The target is an MmeI-like N-terminal domain-containing protein from Gammaproteobacteria.

Target sequence: MAVNQAKIFEQLEQLTQELDVDEFIYSFLTVFGFPKATVSRIRNGDDPRNLAKEAGHVALKNKLYFQSTVERADLNALLDARLSDPAIAKHKIRFVLVTDFIRFLAWDTCNCSPRWH

Starting minibinder sequence: QSRRRWLLLNLLVLVIAGLMIFGGDAVIDEKTKRELDRLYKRAEKEFEKANGDDDISQYDVEPFRRIIKKIQ

Here is the predicted structure of the unmutated complex.
Amino acid sequence: MAVNQAKIFEQLEQLTQELDVDEFIYSFLTVFGFPKATVSRIRNGDDPRNLAKEAGHVALKNKLYFQSTVERADLNALLDARLSDPAIAKHKIRFVLVTDFIRFLAWDTCNCSPRWH
Amino acid sequence: QSRRRWLLLNLLVLVIAGLMIFGGDAVIDEKTKRELDRLYKRAEKEFEKANGDDDISQYDVEPFRRIIKKIQ
Repeated sequence: MAVNQAKIFEQLEQLTQELDVDEFIYSFLTVFGFPKATVSRIRNGDDPRNLAKEAGHVALKNKLYFQSTVERADLNALLDARLSDPAIAKHKIRFVLVTDFIRFLAWDTCNCSPRWH
Repeated sequence: QSRRRWLLLNLLVLVIAGLMIFGGDAVIDEKTKRELDRLYKRAEKEFEKANGDDDISQYDVEPFRRIIKKIQ
């Protein structure tokens, strides 16, 4: 899974400008070098590396927990609730990423720094 | 106006998160470091323009500044 640094900014800018709530996380993974076949298996629930138990969530060991909502929500409350899940520490999730597709909040568990105060 | 600020912040968040999650031991090249620093400075200026009526003014970018310095 090689990261193509030359195109990261352009590809992510396109994603943020034309957000597709159903496809965003899979496009994000593709930008960072996941093969399309792997992304397809993650989408379909056929890849055991996706540890998330809820549809539309993606949890990758040592990497990422992605969670989204389709309604205006208190994203800080969602982030706090997810960070309280023992699975985050169990799977050594590095970043928790939550979004309502208007805003993205991220928490870096390795730095243990608050994102919001 | 606030749409432009959120687009910048969202881009910053996604770039940093992606590089830190999937960059592994790979060295981030100098072009990418410069683009990231430029993006961060643009986002920081938009934060300074926010007056507190926008959720973006509550967003603390300092943890991302520390990550950017470590990448340097």

All structures and outcomes here are computed predictions, unconfirmed by experiment.

The first design changes the binder's D to N at position 29, T to K at 32, Y to G at 59 and K to N at 70. None of the old residues steadily touches the target. Applied to the starting sequence, these substitutions are predicted to disfavor binding. No reliable pose emerges, so contacts cannot explain why. The start remains the incumbent, the best design so far.

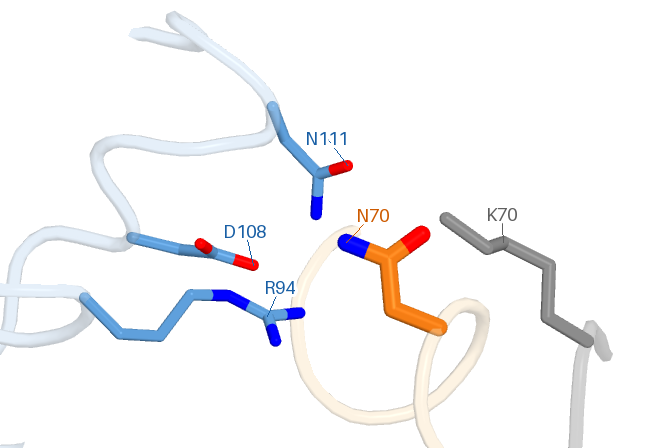
K to N at position 70, overlaid on the earlier pose, with the old side chain gray, the new orange, and target R94, D108 and N111 blue. The close-ups each come from a single predicted structure, whose polar contacts are dashed; only those that persist from model to model count as bonds in the text.

The next design changes V to M at position 15, A to V at 17, E to K at 35 and Y to R at 59. Binder V15 touches target F9 and L12, and A17 meets target F95. The substitutions make predicted binding stronger and are kept. The pose shifts: M15 also reaches target I8, K35 meets target F9, and binder L19, F22 and R66 gain target F32, L60 and W107, respectively. Broader packing may be responsible, but no single substitution can be credited.

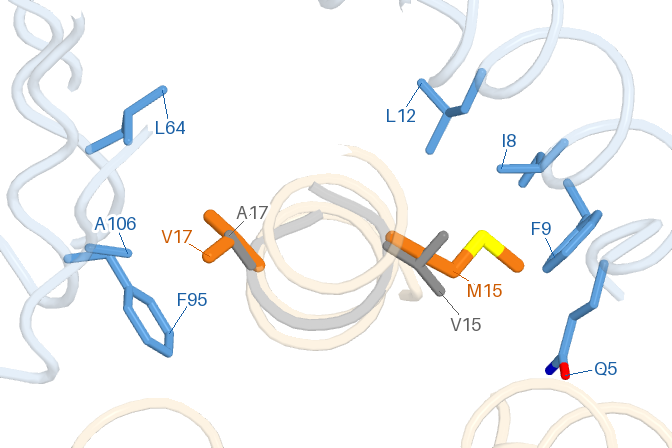
V to M at position 15 and A to V at 17, with target I8, F9, L12 and F95.

M to Y at position 15 comes with L to Q at 19, V to L at 27 and I to S at 28. On the target, M15 covers I8, F9 and L12, L19 touches F32, and loop residues V27 and I28 adjoin Q5. When these substitutions enter the incumbent, modelled binding is essentially unchanged, and they are dropped. Y15 keeps the same partners. Q19 hydrogen-bonds to target Q5, perhaps offsetting the bonds to it lost from binder positions 27, 29 and 32.

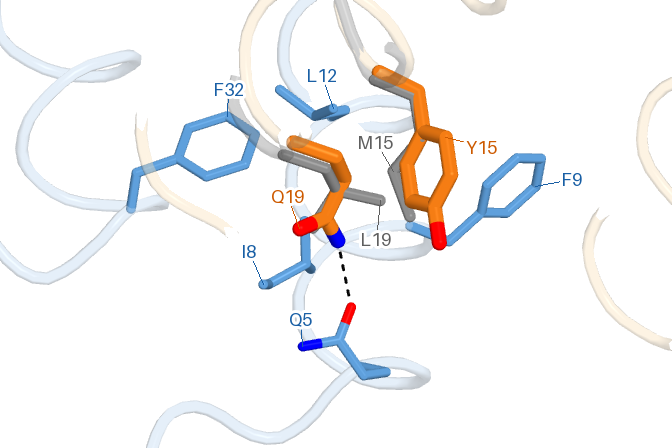
M to Y at position 15 and L to Q at 19, with target Q5, I8, F9, L12 and F32.

I to L at position 21 is paired with F to Y at 64. I21 lies against target K63, L64 and F95, while F64 grazes target F104 and L105. Judged against the incumbent, this design's predicted hold is firmer, and it takes over. L21 adds target R94 and hydrogen-bonds through its backbone to target K63. Y64 rests on target L105 and bonds to the backbone of target F104. Either leucine's shape or tyrosine's hydroxyl could supply the gain.

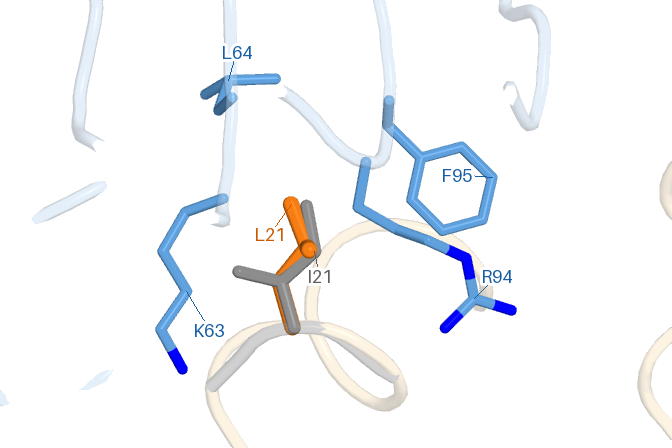
I to L at position 21, with target K63, L64, R94 and F95.

Another design changes L to W at position 14, V to I at 17, K to V at 70 and Q to I at 72. L14 sits among target F24, F28, L97 and F104, V17 touches target F95, and K70 forms a salt bridge with target D108. Against the incumbent, the design loses on predicted affinity. W14 reaches more target residues, but the salt bridge disappears, as do binder N10's hydrogen bonds to the target backbone at I102 and F104. The bulky indole may displace that part of the helix.

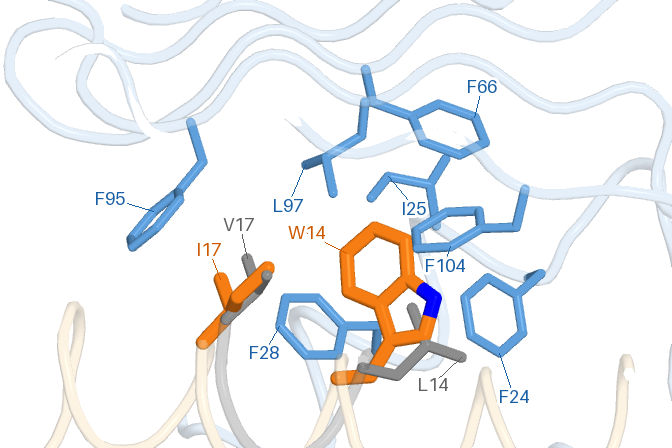
L to W at position 14 and V to I at 17, with target F24, I25, F28, F66, F95 and F104.

L to W at position 21 alone replaces the leucine lying against target K63, L64, R94 and F95. The prediction classes it as affinity-reducing. Of those partners, W21 keeps only K63, without the hydrogen bond, and turns toward target F28, L29, F32 and F34. Binder F22 loses target L29 and F34, suggesting that the large ring intrudes on its neighbor's site.

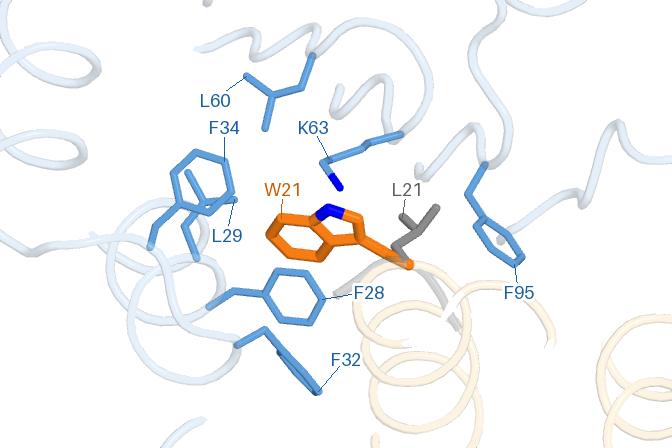
L to W at position 21, with target F28, L29, F32, F34, K63 and F95.

M to V at position 15 restores the starting residue where methionine now touches target Q5, I8, F9 and L12. Applied to the incumbent, it is predicted to be binding-neutral, and M15 stays. Valine retains target F9 and L12, while binder L19 picks up target I8. Methionine's extra reach therefore seems dispensable in this setting.

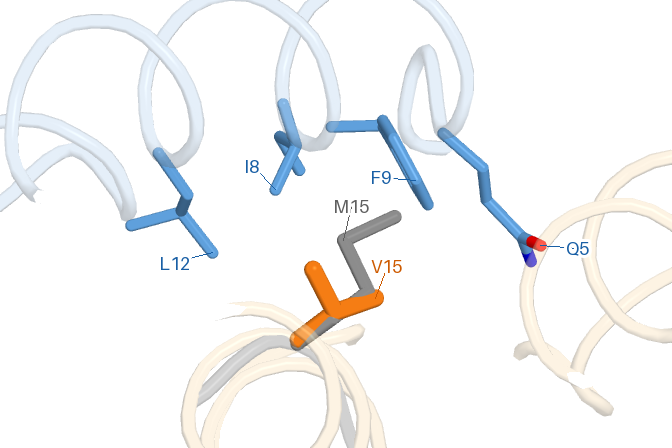
M to V at position 15, with target Q5, I8, F9 and L12.

L to N at position 11 puts an amide where leucine meets target F9, L12 and E13. It makes computed binding no different and is not retained. N11 touches target E13 and hydrogen-bonds to target T16, so a polar contact may compensate for the lost nonpolar ones.

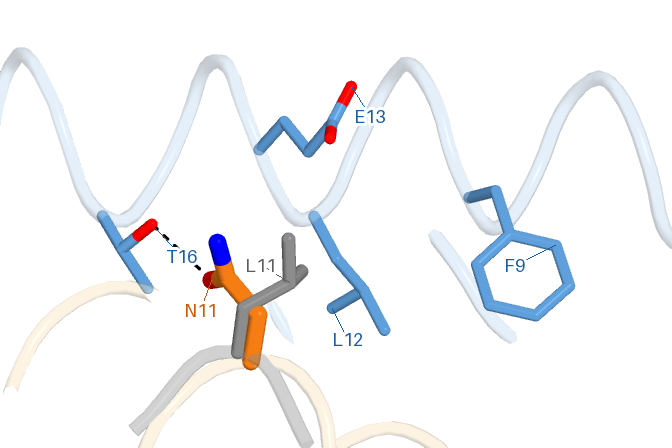
L to N at position 11, with target F9, L12, E13 and T16.

L to H at position 11 joins D to E at 29, K to E at 35 and Q to L at 72. L11 touches target F9, L12 and E13, the D29 backbone bonds to target Q5, and K35 leans on target F9. With these substitutions, predicted binding is left much the same, and the incumbent stands. H11 keeps leucine's partners and bonds to the target backbone, while E29 and E35 preserve the earlier contacts. Charge at position 35 seems to matter little.

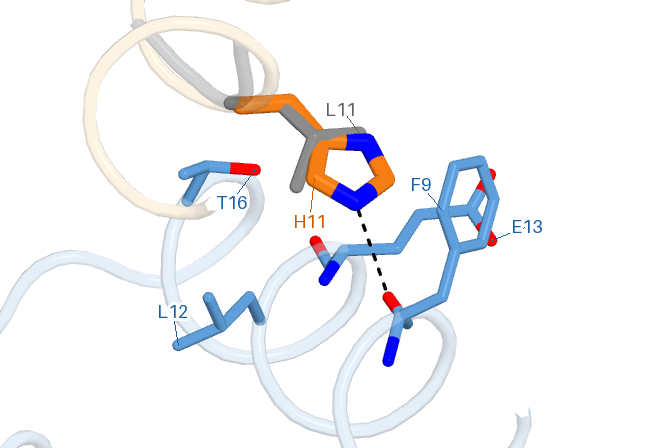
L to H at position 11, with target F9, L12, E13 and T16.

The following design changes L to Y at position 21, F to L at 22, Y to E at 64 and K to E at 70. L21 lies by target K63 and F95, and F22 nestles among target L29, F32, F34, L60 and K63. Y64 bonds to target F104, and K70 pairs with target D108. The modelled hold is far looser than the incumbent's. No dependable pose is found, though lost aromatic packing and a carboxylate near target D108 are plausible causes.

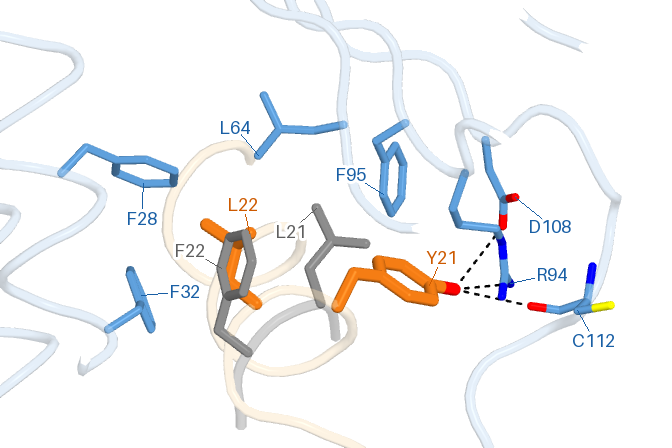
F to L at position 22 and L to Y at 21, with target F28, F32, L64, R94 and F95.

L to F at position 19 accompanies D to L at 60, Y to F at 64 and K to R at 70. L19 touches target Q5 and F32, Y64 bonds to target F104, and D60 and K70 form salt bridges with target R103 and D108. The design loses to the incumbent on expected affinity. F19 trades target F32 for I8, and positions 60, 64 and 70 all lose steady contact. Weaker attachment of the binder's third helix is a likely reason.

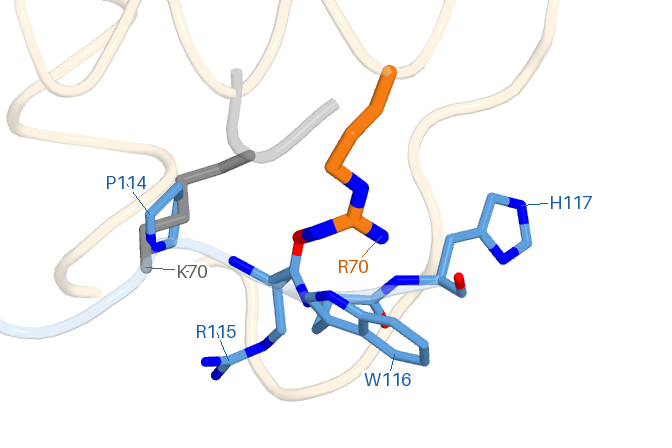
K to R at position 70, with the old binder overlaid on the new pose near target P114, R115, W116 and H117.

R to K at position 3 is combined with L to F at 14, F to Y at 22 and L to R at 39. R3 has no steady partner, L14 and F22 occupy the hydrophobic patches around target F28 and F32, and L39 touches target F9. The prediction classes the set as strongly affinity-reducing. The binder cannot be placed reliably; added bulk or polarity at nonpolar contacts may be to blame.

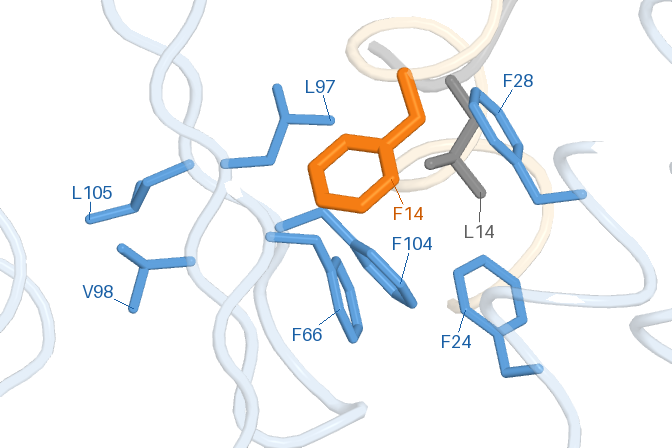
L to F at position 14, with target F24, F28, F66, L97 and F104.

L to I at position 14 and L to F at 21 alter the leucines facing the target's F24/F28/L97/F104 and K63/L64/R94/F95 clusters. Applied to the incumbent, the pair is predicted to disfavor binding greatly. I14 exchanges target L97 for L12, while F21 loses target L64, R94 and the hydrogen bond to K63. Both replacements are hydrophobic, so shape probably matters at one site or both.

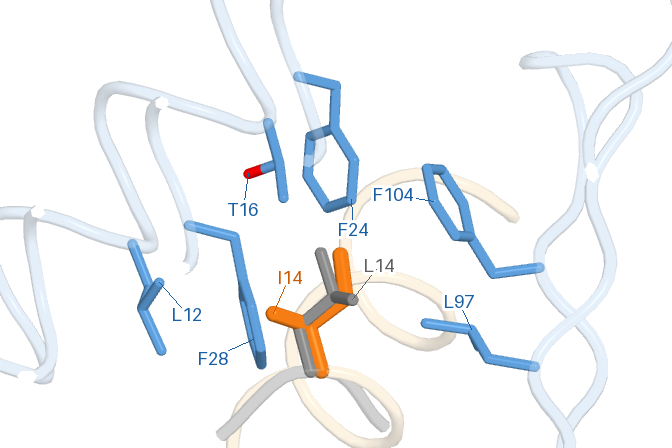
L to I at position 14, with target L12, F24, F28, L97 and F104.

D to N at position 60 neutralizes the residue that forms a salt bridge with target R103. It makes predicted binding stronger, giving a new incumbent. N60 only brushes target R103, while binder K70 gains a hydrogen bond to the backbone of target C110. Some packing is lost elsewhere, and the contacts do not clearly explain the gain.

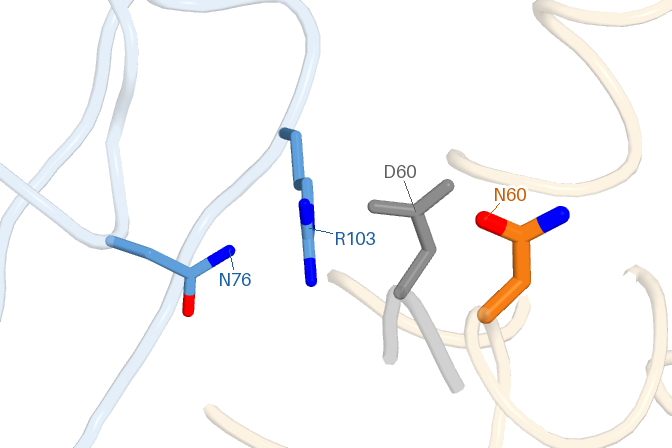
D to N at position 60, with target N76 and R103.

I to V at position 67 shortens a side chain resting on target A106. When it is introduced, modelled binding is greatly weakened. V67 scarcely reaches that alanine, and contacts rearrange elsewhere. Isoleucine's extra carbon may be needed to close the gap to so small a partner.

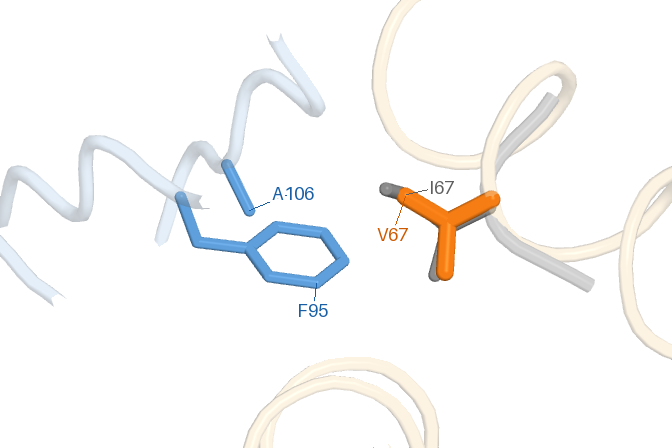
I to V at position 67, with target F95 and A106.

A to V at position 50 enlarges a second-helix residue with no lasting target contact. The predicted hold is neither firmer nor looser, and alanine stays. V50 also lacks a steady partner, which probably explains the tolerance.

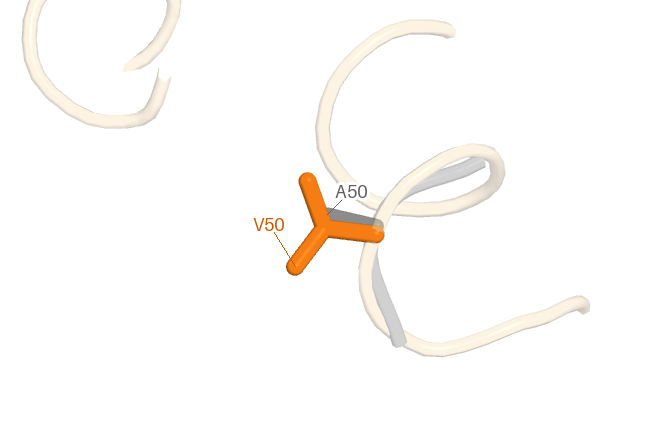
A to V at position 50, with no target residue near enough to show.

W to M at position 6 replaces a ring lying against target I102 and R103. Against the incumbent, the design loses heavily on predicted affinity. M6 keeps only target R103, while binder N10 loses its packing on that arginine and binder L14 loses target L97. The broad indole may help seat the whole first helix.

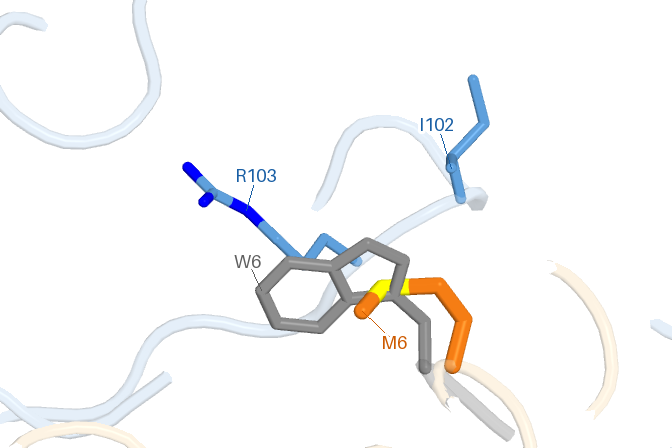
W to M at position 6, with target I102 and R103.

N to Y at position 10 comes with L to I at 11, L to E at 14 and T to Q at 32. N10 bonds to the target backbone at I102 and F104, L11 touches target F9, L12 and E13, L14 fills the patch around target F28, and T32 bonds to target Q5. The computed classification is strongly affinity-reducing. No trustworthy pose results, but burying a charge at position 14 and removing N10's amide are both likely costs.

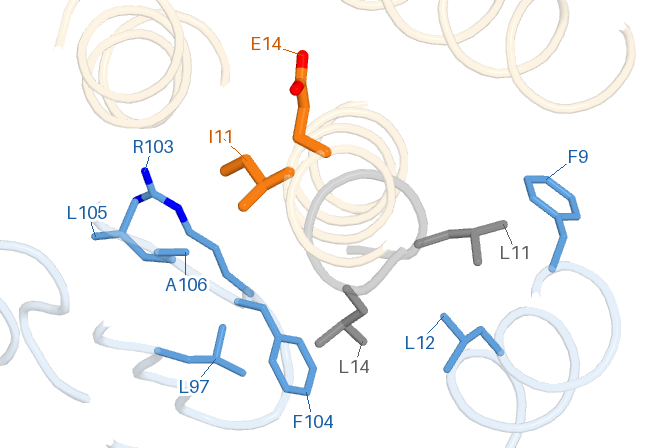
L to E at position 14 and L to I at 11, overlaid on the earlier pose, with target F9, L12, L97 and F104.

The best design overall carries V to M at position 15, A to V at 17, I to L at 21, E to K at 35, Y to R at 59, D to N at 60 and F to Y at 64. Its interface is confidently modelled, and its predicted binding is far better than the start's.

Final sequence: QSRRRWLLLNLLVLMIVGLMLFGGDAVIDEKTKRKLDRLYKRAEKEFEKANGDDDISQRNVEPYRRIIKKIQ

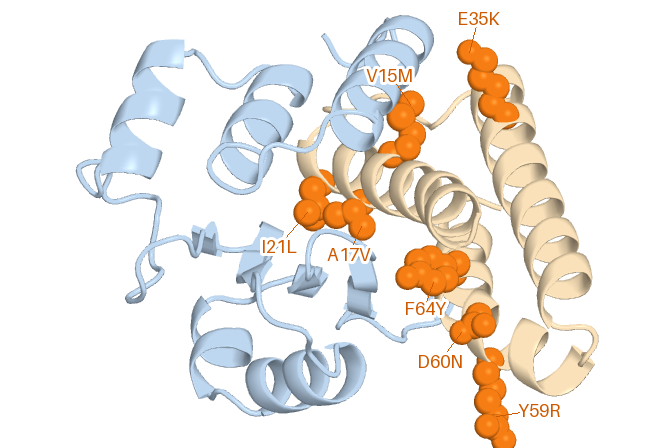
The final complex, with the target pale blue, the binder pale orange and side chains that differ from the start as orange spheres.

The predictions favor a binder whose first helix fits the target's phenylalanine-rich surface with closely matched hydrophobic side chains. Single substitutions support a broad aromatic at position 6, against target I102 and R103, and leucine over tryptophan at 21, beside target K63 and F95. Leucine at 14, phenylalanine at 22 and an asparagine at 10 that bonds to the target backbone also appear important, though they are changed only in combinations.

On the third helix, the predictions favor isoleucine at 67 against target A106, and asparagine over aspartate at 60 despite the lost salt bridge. With less certainty, they favor tyrosine at 64 for the backbone of target F104 and lysine at 70 for target D108. Binder positions 11, 15 and 50 tolerate the alternatives tried. The changes to avoid are smaller side chains at 6 or 67, aromatic bulk at 21 and, probably, a different shape or a charge at 14.